The target is dynein light chain roadblock from stony corals (Scleractinia): MAERATGEVKDVLKRIEDHENVVGVIIVDKDGQAIHSTLDAMETSYYIQHCSTLTAIARSTIRETDPTDDIQFFRIRTKKFEIMLAPERDYLLIVLQNIKTAGKFP

The starting binder is an antibody Fv: VH: EVQLVQSGAEVKKPGASVKVSCKASGYNFDISSIYWVRQAPGQGLEWIGEIWIPIGRKNFNEKFKSRATLTVDTSTSTAYLELSSLRSEDTAVYYCARRSINIYWGQGTLVTVSS VL: DIQMTQSPSSLSASVGDRVTITCKASQNIYLFLAWFQQKPGKAPKGLIRSASTLESGVPSRFSGSGSGTDFTLTISSLQPEDFATYYCQQDLQPVKTFGQGTKVEIK

Backbone model:
């Protein structure tokens, strides 16, 4: 059961990482540790620190509105890129994505 | 396709400086890191330093810290390594590389330092 | 800085052989270990990131294992195009370091 679930997670990660617009993928456990990262340790720590804080605030906001509800995911688009954050039980999935804009790509 | 195209070979005298360019295309330069590696003839790979473009953070191998300058021009998607006070042991092929999902390497730039 | 030590420095092997290269870090680097392949006169090519994840387009005969301080690159059935020099690299610390390389030569 656990080994099959691990295999399914690896398959999903491969599909995400194979998308041309994905430039980084991080999975964070309940202790704030990266169990998967496509970035180096310093870049990973940077995104974990900030994205975990953002996610905690977002979850608090939703629970204040309705204590029986919870965030499934949210996206933040900046001028330069997009971050998708998907909390799931004990884990946080962080996906960094390109924004296709004129002049940024040939 | 992702490409890193470096400037051409250089021949320099001891004490001079060299500036190697690395032009990136096919990906979002602004959210990546660019790092520099060199390889002396017959030797292994030696990491020089990196610039993480989103916040401009630079990290250097201590060996090069006083002589190496890393810069980027985001308008042209170009990274630069400048190495000053050249010595004969700085003769090497210099590579830029992009780290993201995959690691892509430039073709290399031979810098020869001789009197 | 974290020192990366590869073993062996070189080896001779025949097509079809199973080849194993080890990389030892001077301190715990968790999973932050990459493997690269370099052929003479060419730029290095990424093979494995995060100790065990194959980069896109890398043949499945390549595999990586290990965590902490001891890491292994394995080529299950050596092919003619696999004769090259292989490097490990840690990317835990801000200052990255490479192993000294392992040259795989045809017997």
């Amino acid at each position: 059961m656990a080994e099959r679930a691990t295999g399914e997670v690896k398959d999903v990660l491969k599909r995400i990482e194979d998308h041309e617009n994905v430039v980084g993928v991080i999975i964070v456990d309940k202790d704030g540790q990266a169990i998967h990262s496509t970035l180096d340790a310093m870049e990973t720590s940077y995104y974990i620190q900030h994205c975990s804080t953002l996610t905690a605030i977002a979850r608090s906001t939703i629970r204040e509105t309705d204590p029986t509800d919870d965030i499934q995911f949210f996206r933040i688009r900046t001028k330069k890129f997009e971050i998708m954050l998907a909390p799931e039980r004990d884990y946080l999935l962080i996906v960094l994505q390109n924004i296709k804009t004129a002049g940024k790509f040939p | 396709e992702v490409q890193l195209v470096q400037s051409g070979a250089e021949v320099k005298k001891p004490g001079a400086s060299v500036k190697v360019s690395c032009k990136a295309s096919g990906y979002n330069f602004d959210i990546s890191s660019i790092y520099w590696v060199r390889q002396a003839p017959g030797q292994g790979l030696e990491w020089i330093g990196e610039i993480w473009i989103p916040i401009g953070r630079k990290n250097f191998n201590e060996k090069f810290k006083s002589r190496a300058t890393l810069t980027v021009d985001t308008s042209t998607s170009t990274a630069y390594l400048e190495l000053s006070s050249l010595r004969s042991e700085d003769t090497a092929v210099y590579y830029c590389a992009r780290r993201s999902i995959n690691i892509y390497w430039g073709q290399g730039t031979l810098v020869t330092v001789s009197s | 800085d974290i020192q990366m030590t590869q073993s062996p420095s070189s080896l001779s092997a025949s097509v079809g052989d199973r080849v194993t290269i080890t990389c030892k870090a001077s301190q715990n680097i968790y999973l932050f270990l990459a493997w690269f392949q370099q052929k003479p006169g060419k730029a290095p090519k990424g093979l494995i990131r995060s100790a065990s994840t194959l980069e896109s387009g890398v043949p499945s005969r390549f595999s990586g294992s290990g965590s902490g301080t001891d890491f292994t690159l394995t080529i299950s059935s050596l092919q003619p195009e696999d004769f090259a020099t292989y490097y490990c690299q840690q990317d835990l610390q801000p200052v990255k370091t490479f192993g000294q390389g392992t040259k795989v030569e045809i017997k």

The site spans the target's Ile35–Ser37 strand, the Asp40 loop and the helix carrying Glu43, Tyr46 and Tyr47, with Glu17, Val23 and Lys80 nearby. Binder residues carry H: or L: and are numbered sequentially along each chain; unprefixed residues are the target's. All structures and binding calls here come from prediction, not measurement. Each mutant is compared with its parent, the best design so far.

Relative to the starting design, combining H:Ser33 to Trp, H:Ile55 to Leu, H:Ile101 to Leu and L:Leu92 to Phe makes a far poorer predicted binder. No reliable pose emerges. In the parent, H:Ser33 hydrogen-bonds to Glu43 and H:Ile101 nestles against Glu17, Val22, Val23, Gly24 and Thr38. Tryptophan may crowd Glu43, but no mutation is isolated.

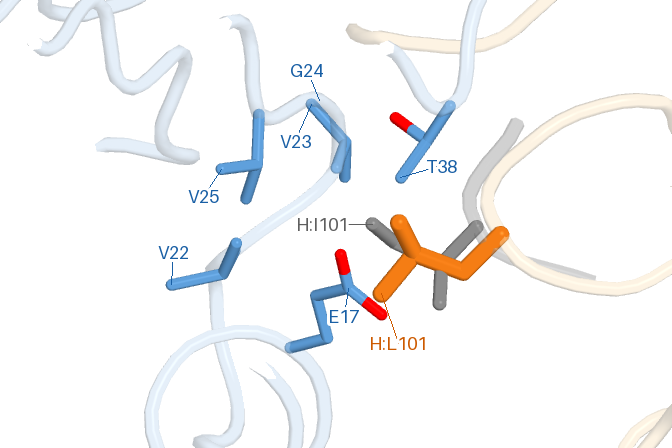
H:Ile101 to Leu near Glu17, Val23 and Thr38, with the old side chain gray, the new one orange and target residues blue. These views use one predicted model apiece and draw its polar contacts as dashes; the description keeps to bonds found in a majority of the models.

The L:Asp91 to Ile mutant looks like a step backward in prediction, with no dependable placement. This CDR-L3 aspartate rests against Asp40 and shares a backbone hydrogen bond with Ala41. A branched hydrophobe may suit that polar spot badly.

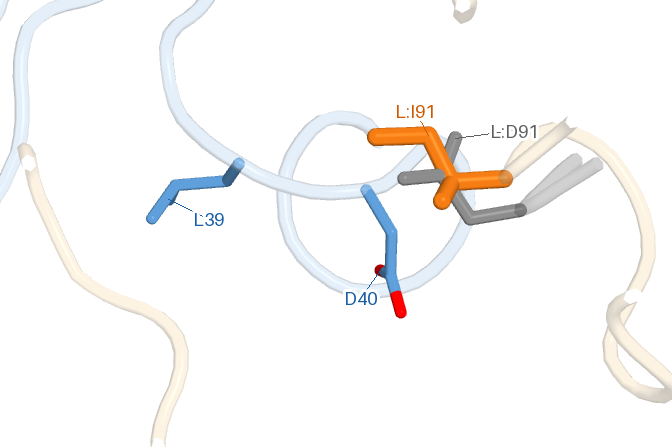
L:Asp91 to Ile beside Leu39 and Asp40.

For H:Ser33 to Val, H:Pro54 to Lys, L:Phe32 to Gly and L:Asp91 to Tyr, the computed binding call is greatly weakened, and the pose is uncertain. The set removes both the hydroxyl that bonds to Glu43 and the ring covering Asp40 and Ala41; either could contribute.

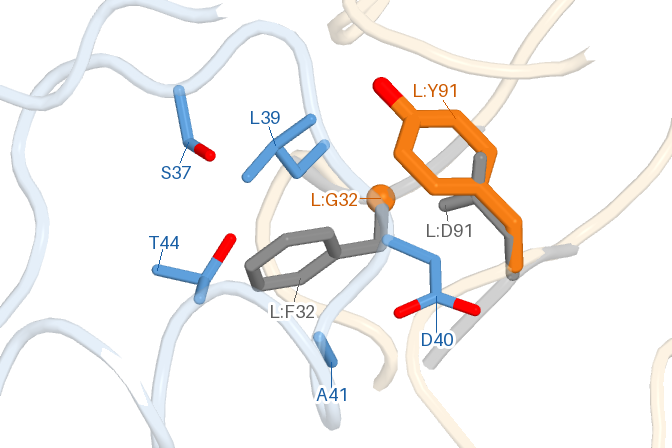
L:Asp91 to Tyr and L:Phe32 to Gly near Asp40 and Ala41, laid onto the parent's pose.

Against the parent, H:Trp52 to Ile makes a much poorer predicted binder, without a trustworthy pose. The CDR-H2 tryptophan lies across Glu43, Tyr46 and Tyr47, a helical surface that isoleucine may fit poorly in this background.

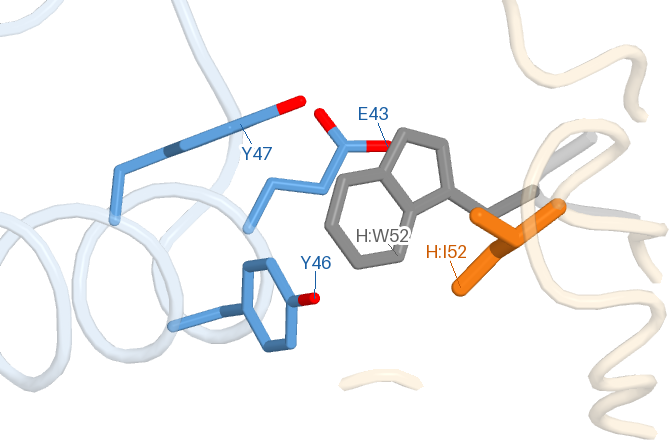
H:Trp52 to Ile against Glu43, Tyr46 and Tyr47, laid onto the parent's pose.

The mutant pairing H:Ser32 to Arg with H:Ile55 to Glu looks like a setback in the model. H:Ser32 has no stable contact to lose, whereas H:Ile55 leans on Tyr46. With no convincing pose, the cause remains open.

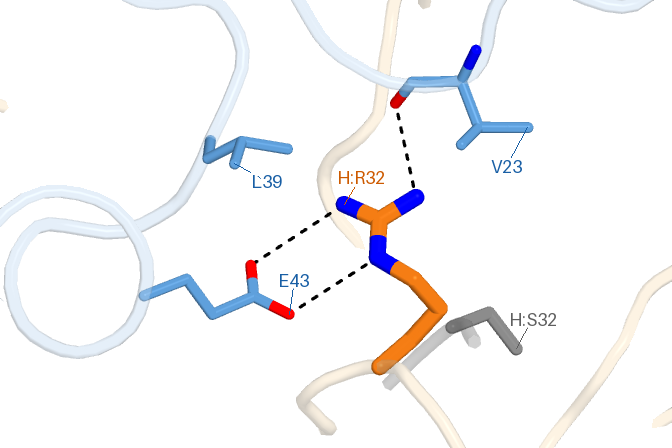
H:Ser32 to Arg near Val23, Leu39 and Glu43.

For H:Ser32 to Arg, H:Trp52 to Leu, H:Ile55 to Glu and L:Leu31 to Asp, the predicted binding call is improved. In CDR-L1, L:Asp31 hydrogen-bonds to His36, where leucine only grazed Ile35. H:Leu52 keeps contact with Glu43, and H:Ser33 adds packing and a backbone hydrogen bond there. H:Arg32 and H:Glu55 merely brush Glu43 and Tyr46. Since that pair fared worse alone, the reversal depends on H:Leu52, L:Asp31 or both. All four mutations carry forward.

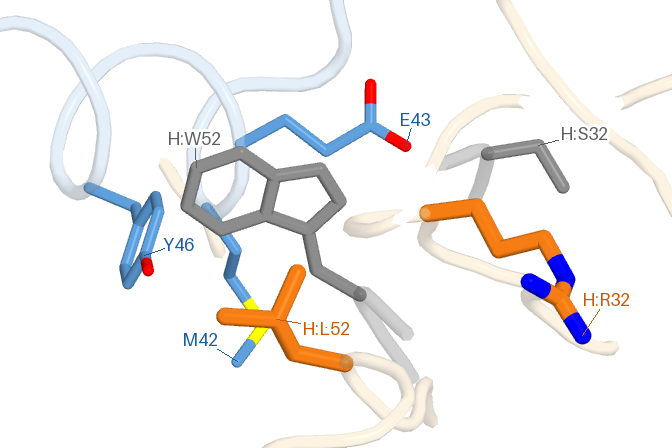
H:Trp52 to Leu and H:Ser32 to Arg near Met42, Glu43 and Tyr46, with the parent laid onto the mutant's pose.

Relative to this parent, combining H:Asn28 to Ser, H:Ser33 to Asp, H:Leu52 to Pro and H:Ser100 to Met makes a far poorer predicted binder. The pose shifts. H:Asp33 loses serine's hydrogen bonds to Asp40 and Glu43, plausibly through charge repulsion. H:Pro52 contacts Met42 instead of Glu43, and H:Met100 trades a hydrogen bond to the Val23 backbone for packing. The blame cannot be apportioned.

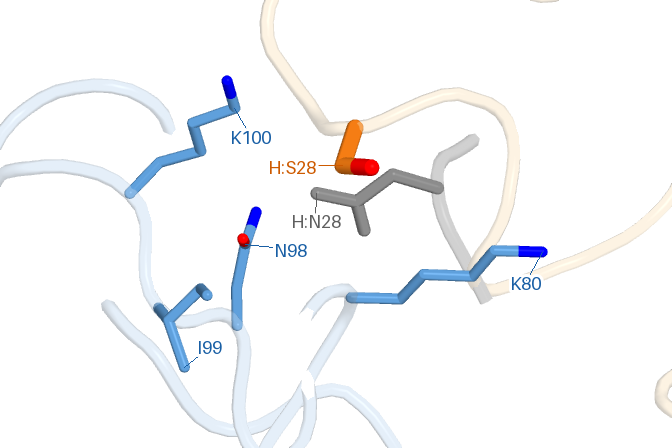
H:Asn28 to Ser near Lys80 and Asn98.

The L:Arg49 to Gln mutant looks like a step down in predicted binding. This framework arginine forms a salt bridge with Glu17, while neutral glutamine finds no lasting contact. The charge pair probably helps secure this edge of the site.

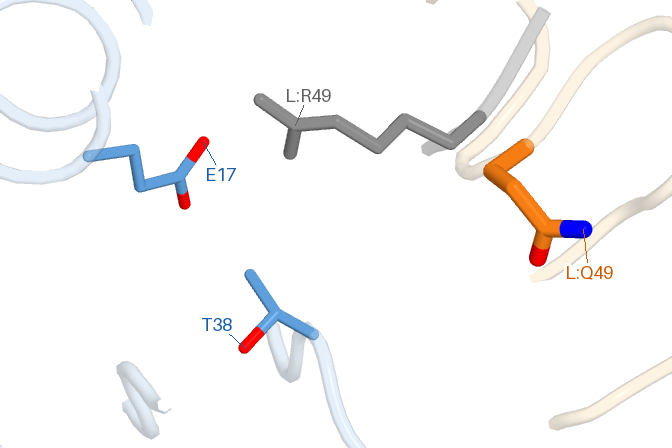
L:Arg49 to Gln near Glu17 and Thr38.

For L:Asp31 to Ala, L:Arg49 to Lys, L:Pro94 to Trp and L:Lys96 to Tyr, the modelled binding call is sharply weakened, and no credible pose remains. The set removes the side chains that hydrogen-bond to His36 and salt-bridge to Asp40, and adds bulk where proline fits against Ala41 and Met42. Whether lysine alone could serve Glu17 is unresolved.

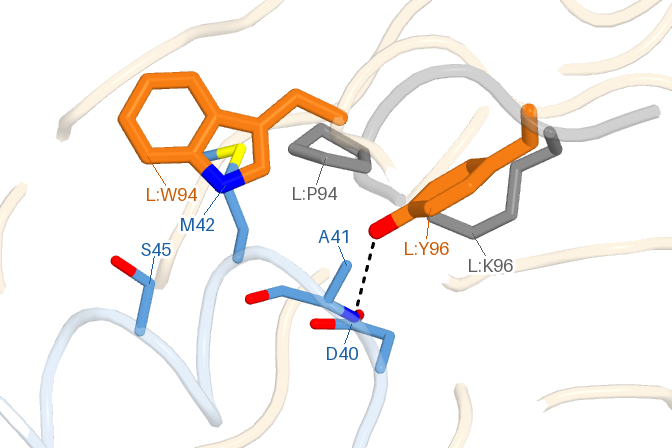
L:Pro94 to Trp and L:Lys96 to Tyr around Asp40, Ala41 and Met42.

Compared with the parent, L:Asp91 to Asn plus L:Gln93 to Ser makes a poorer predicted binder. Asparagine removes a negative charge beside Asp40 and makes a backbone hydrogen bond with Ala41, while L:Ser93 gives up a faint Ala41 contact. However, the pose moves, and CDR-H3 loses contacts with Thr38, Leu39 and the Val23 backbone, which may outweigh the local relief.

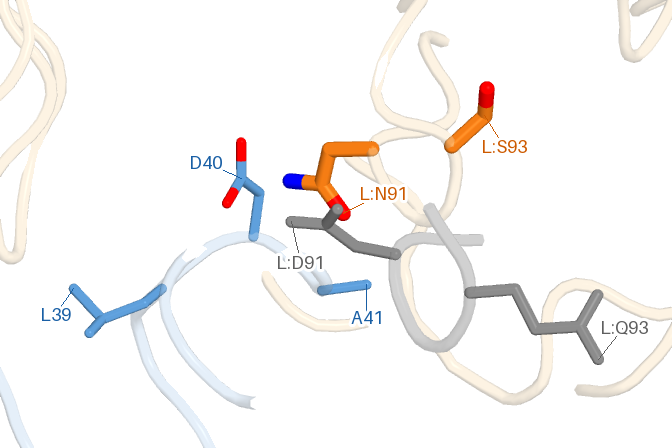
L:Asp91 to Asn and L:Gln93 to Ser beside Leu39, Asp40 and Ala41.

The mutant with H:Arg99 to Phe and L:Ser50 to Pro looks like a step backward computationally. The CDR-H3 arginine hydrogen-bonds to the Ser37 and Thr38 backbone, which phenylalanine's ring cannot do; it only skims Asp40 and Glu43. L:Pro50 stays as peripheral as serine. The Glu17 salt bridge also disappears, and new contacts elsewhere apparently fail to compensate.

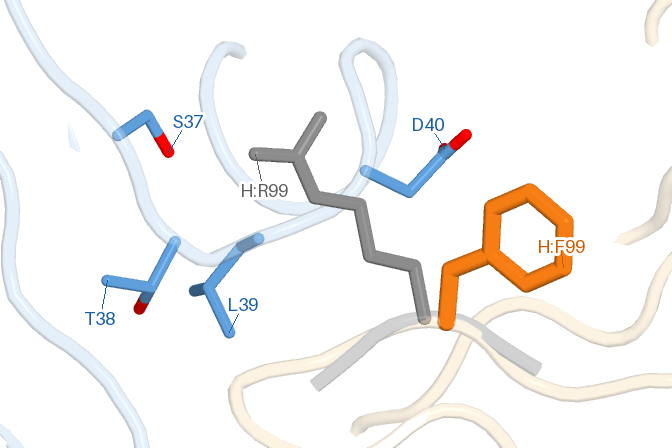
H:Arg99 to Phe alongside Ser37, Thr38, Leu39 and Asp40.

For L:Phe32 to Leu, the predicted binding call is weakened. In this parent the ring spreads over Ala34, Ile35, His36 and Ser37, whereas leucine reaches only His36. This stretch seems to reward a broad, flat side chain.

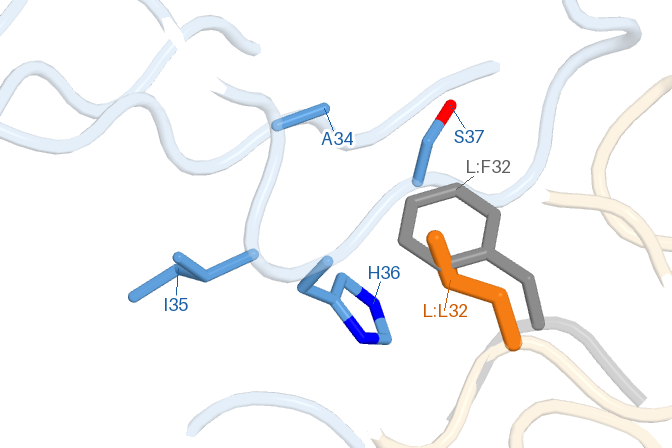
L:Phe32 to Leu against Ala34, Ile35, His36 and Ser37.

Relative to the parent, H:Arg98 to Asp makes a better predicted binder. The contacts do not explain why: arginine has no steady partner on the target, and aspartate brings a like charge near Glu43. H:Asn28 gains packing on Lys80, but contacts with Thr38 and Ile35 are lost. An effect on CDR-H3 shape is possible. The mutation carries forward.

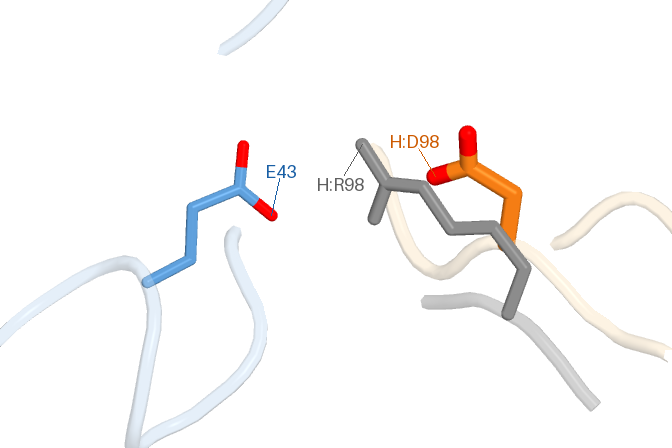
H:Arg98 to Asp near Glu43.

In this background, the L:Asp91 to Ile mutant looks like a large step backward in prediction. Isoleucine removes the like charge near Asp40 but hardly meets Leu39 or Ala41. L:Asp31 loses a salt bridge to Lys10, and L:Ser50 a backbone hydrogen bond to it, suggesting that L:Asp91 helps position neighboring loops.

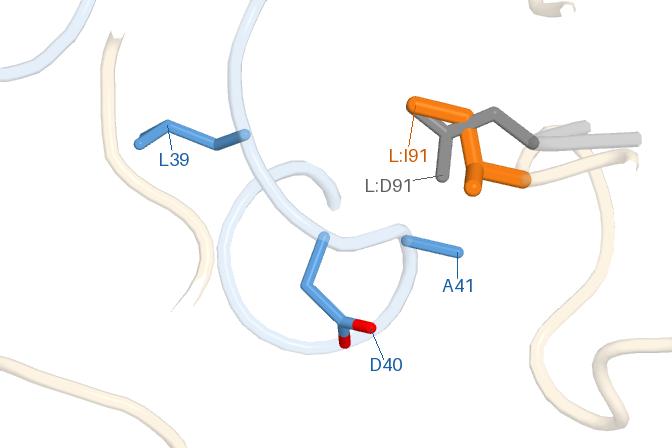
L:Asp91 to Ile near Leu39, Asp40 and Ala41.

For H:Ser100 to Gly with L:Tyr30 to Leu, the computed binding call is improved. Glycine gives up the hydrogen bond to the Val23 backbone, and leucine lightly touches Ala34 and Ile35, where tyrosine had no regular contact. L:Phe32 regains Ile35, and H:Asp98 no longer sits close to Glu43. The loops may settle more comfortably, though neither mutation can be credited alone. Both carry forward.

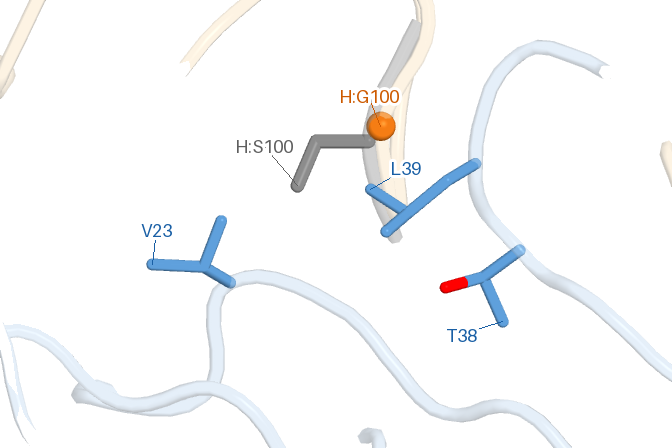
H:Ser100 to Gly near Val23, Thr38 and Leu39.

Against that parent, H:Ile31 to Met with L:Asp91 to Ile makes a far poorer predicted binder. Methionine keeps the CDR-H1 contact with Phe81 and backbone hydrogen bond to Tyr47, but exchanges Lys80 for Val23; H:Asp30 also loses Lys80. L:Ile91 again makes only glancing contacts. Since it is unfavorable alone, methionine's effect is unclear.

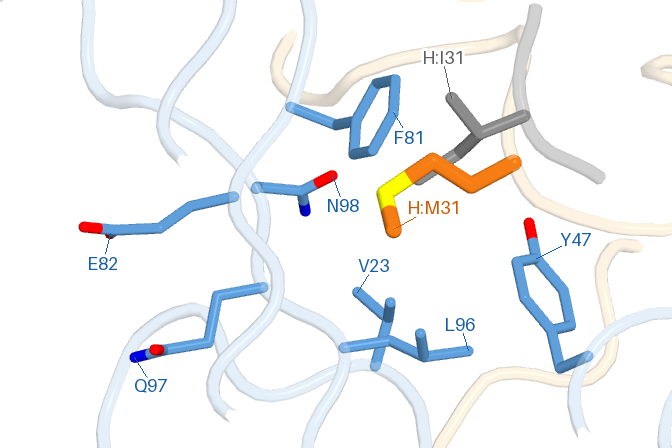
H:Ile31 to Met near Val23, Tyr47 and Phe81.

The L:Arg49 to Glu mutant looks like a major setback in the model. The salt bridge with Glu17 becomes a meeting of negative charges. Alongside the milder glutamine result, this suggests that losing the attraction hurts and adding repulsion hurts more.

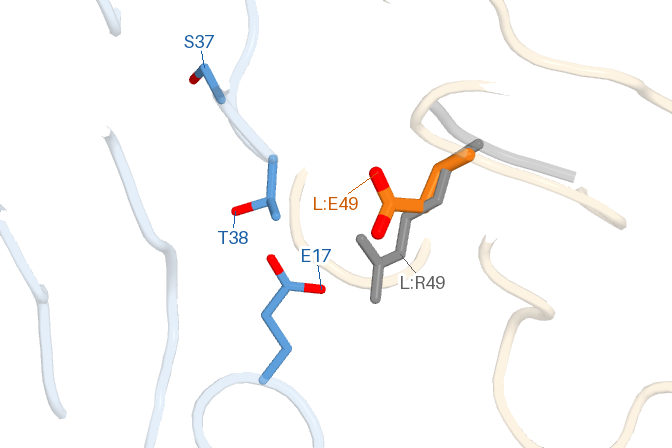
L:Arg49 to Glu near Glu17, Ser37 and Thr38.

The best design overall is the mutant that adds H:Gly100 and L:Leu30: VH: EVQLVQSGAEVKKPGASVKVSCKASGYNFDIRSIYWVRQAPGQGLEWIGEILIPEGRKNFNEKFKSRATLTVDTSTSTAYLELSSLRSEDTAVYYCADRGINIYWGQGTLVTVSS VL: DIQMTQSPSSLSASVGDRVTITCKASQNILDFLAWFQQKPGKAPKGLIRSASTLESGVPSRFSGSGSGTDFTLTISSLQPEDFATYYCQQDLQPVKTFGQGTKVEIK

It also carries H:Arg32, H:Leu52, H:Glu55, H:Asp98 and L:Asp31. It is predicted to bind far better than the starting design, with moderate confidence in the interface.

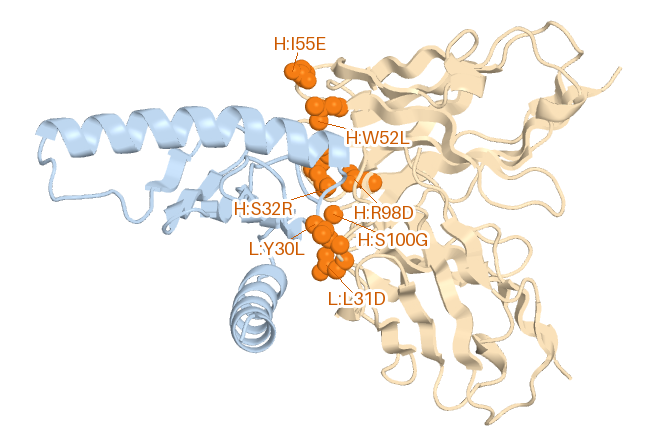
The final complex, with the target pale blue, the binder pale orange and side chains that differ from the start as orange spheres.

The predictions favor meeting this target's acidic residues with positive or hydrogen-bonding side chains. L:Arg49 opposite Glu17 has the clearest support. In the final model, L:Lys96 also pairs with Asp40, H:Arg32 and H:Ser33 engage Glu43, and H:Arg99 lies along Leu39 and Asp40. Around these, the models favor an aromatic ring at L:32 over Ala34–His36. They retain aliphatic packing from H:Leu52 on Glu43 and Tyr46, H:Ile31 on Lys80 and Phe81, and H:Ile101 on Val23 and Thr38, though these preferences are less well isolated.

They disfavor a neutral or acidic residue at L:49 and a smaller side chain at L:32, while replacements of H:Ser33 fare badly in every combination tried. Nor do they favor removing every like charge: L:Asp91 sits beside Asp40, yet every mutant replacing it is predicted to bind worse.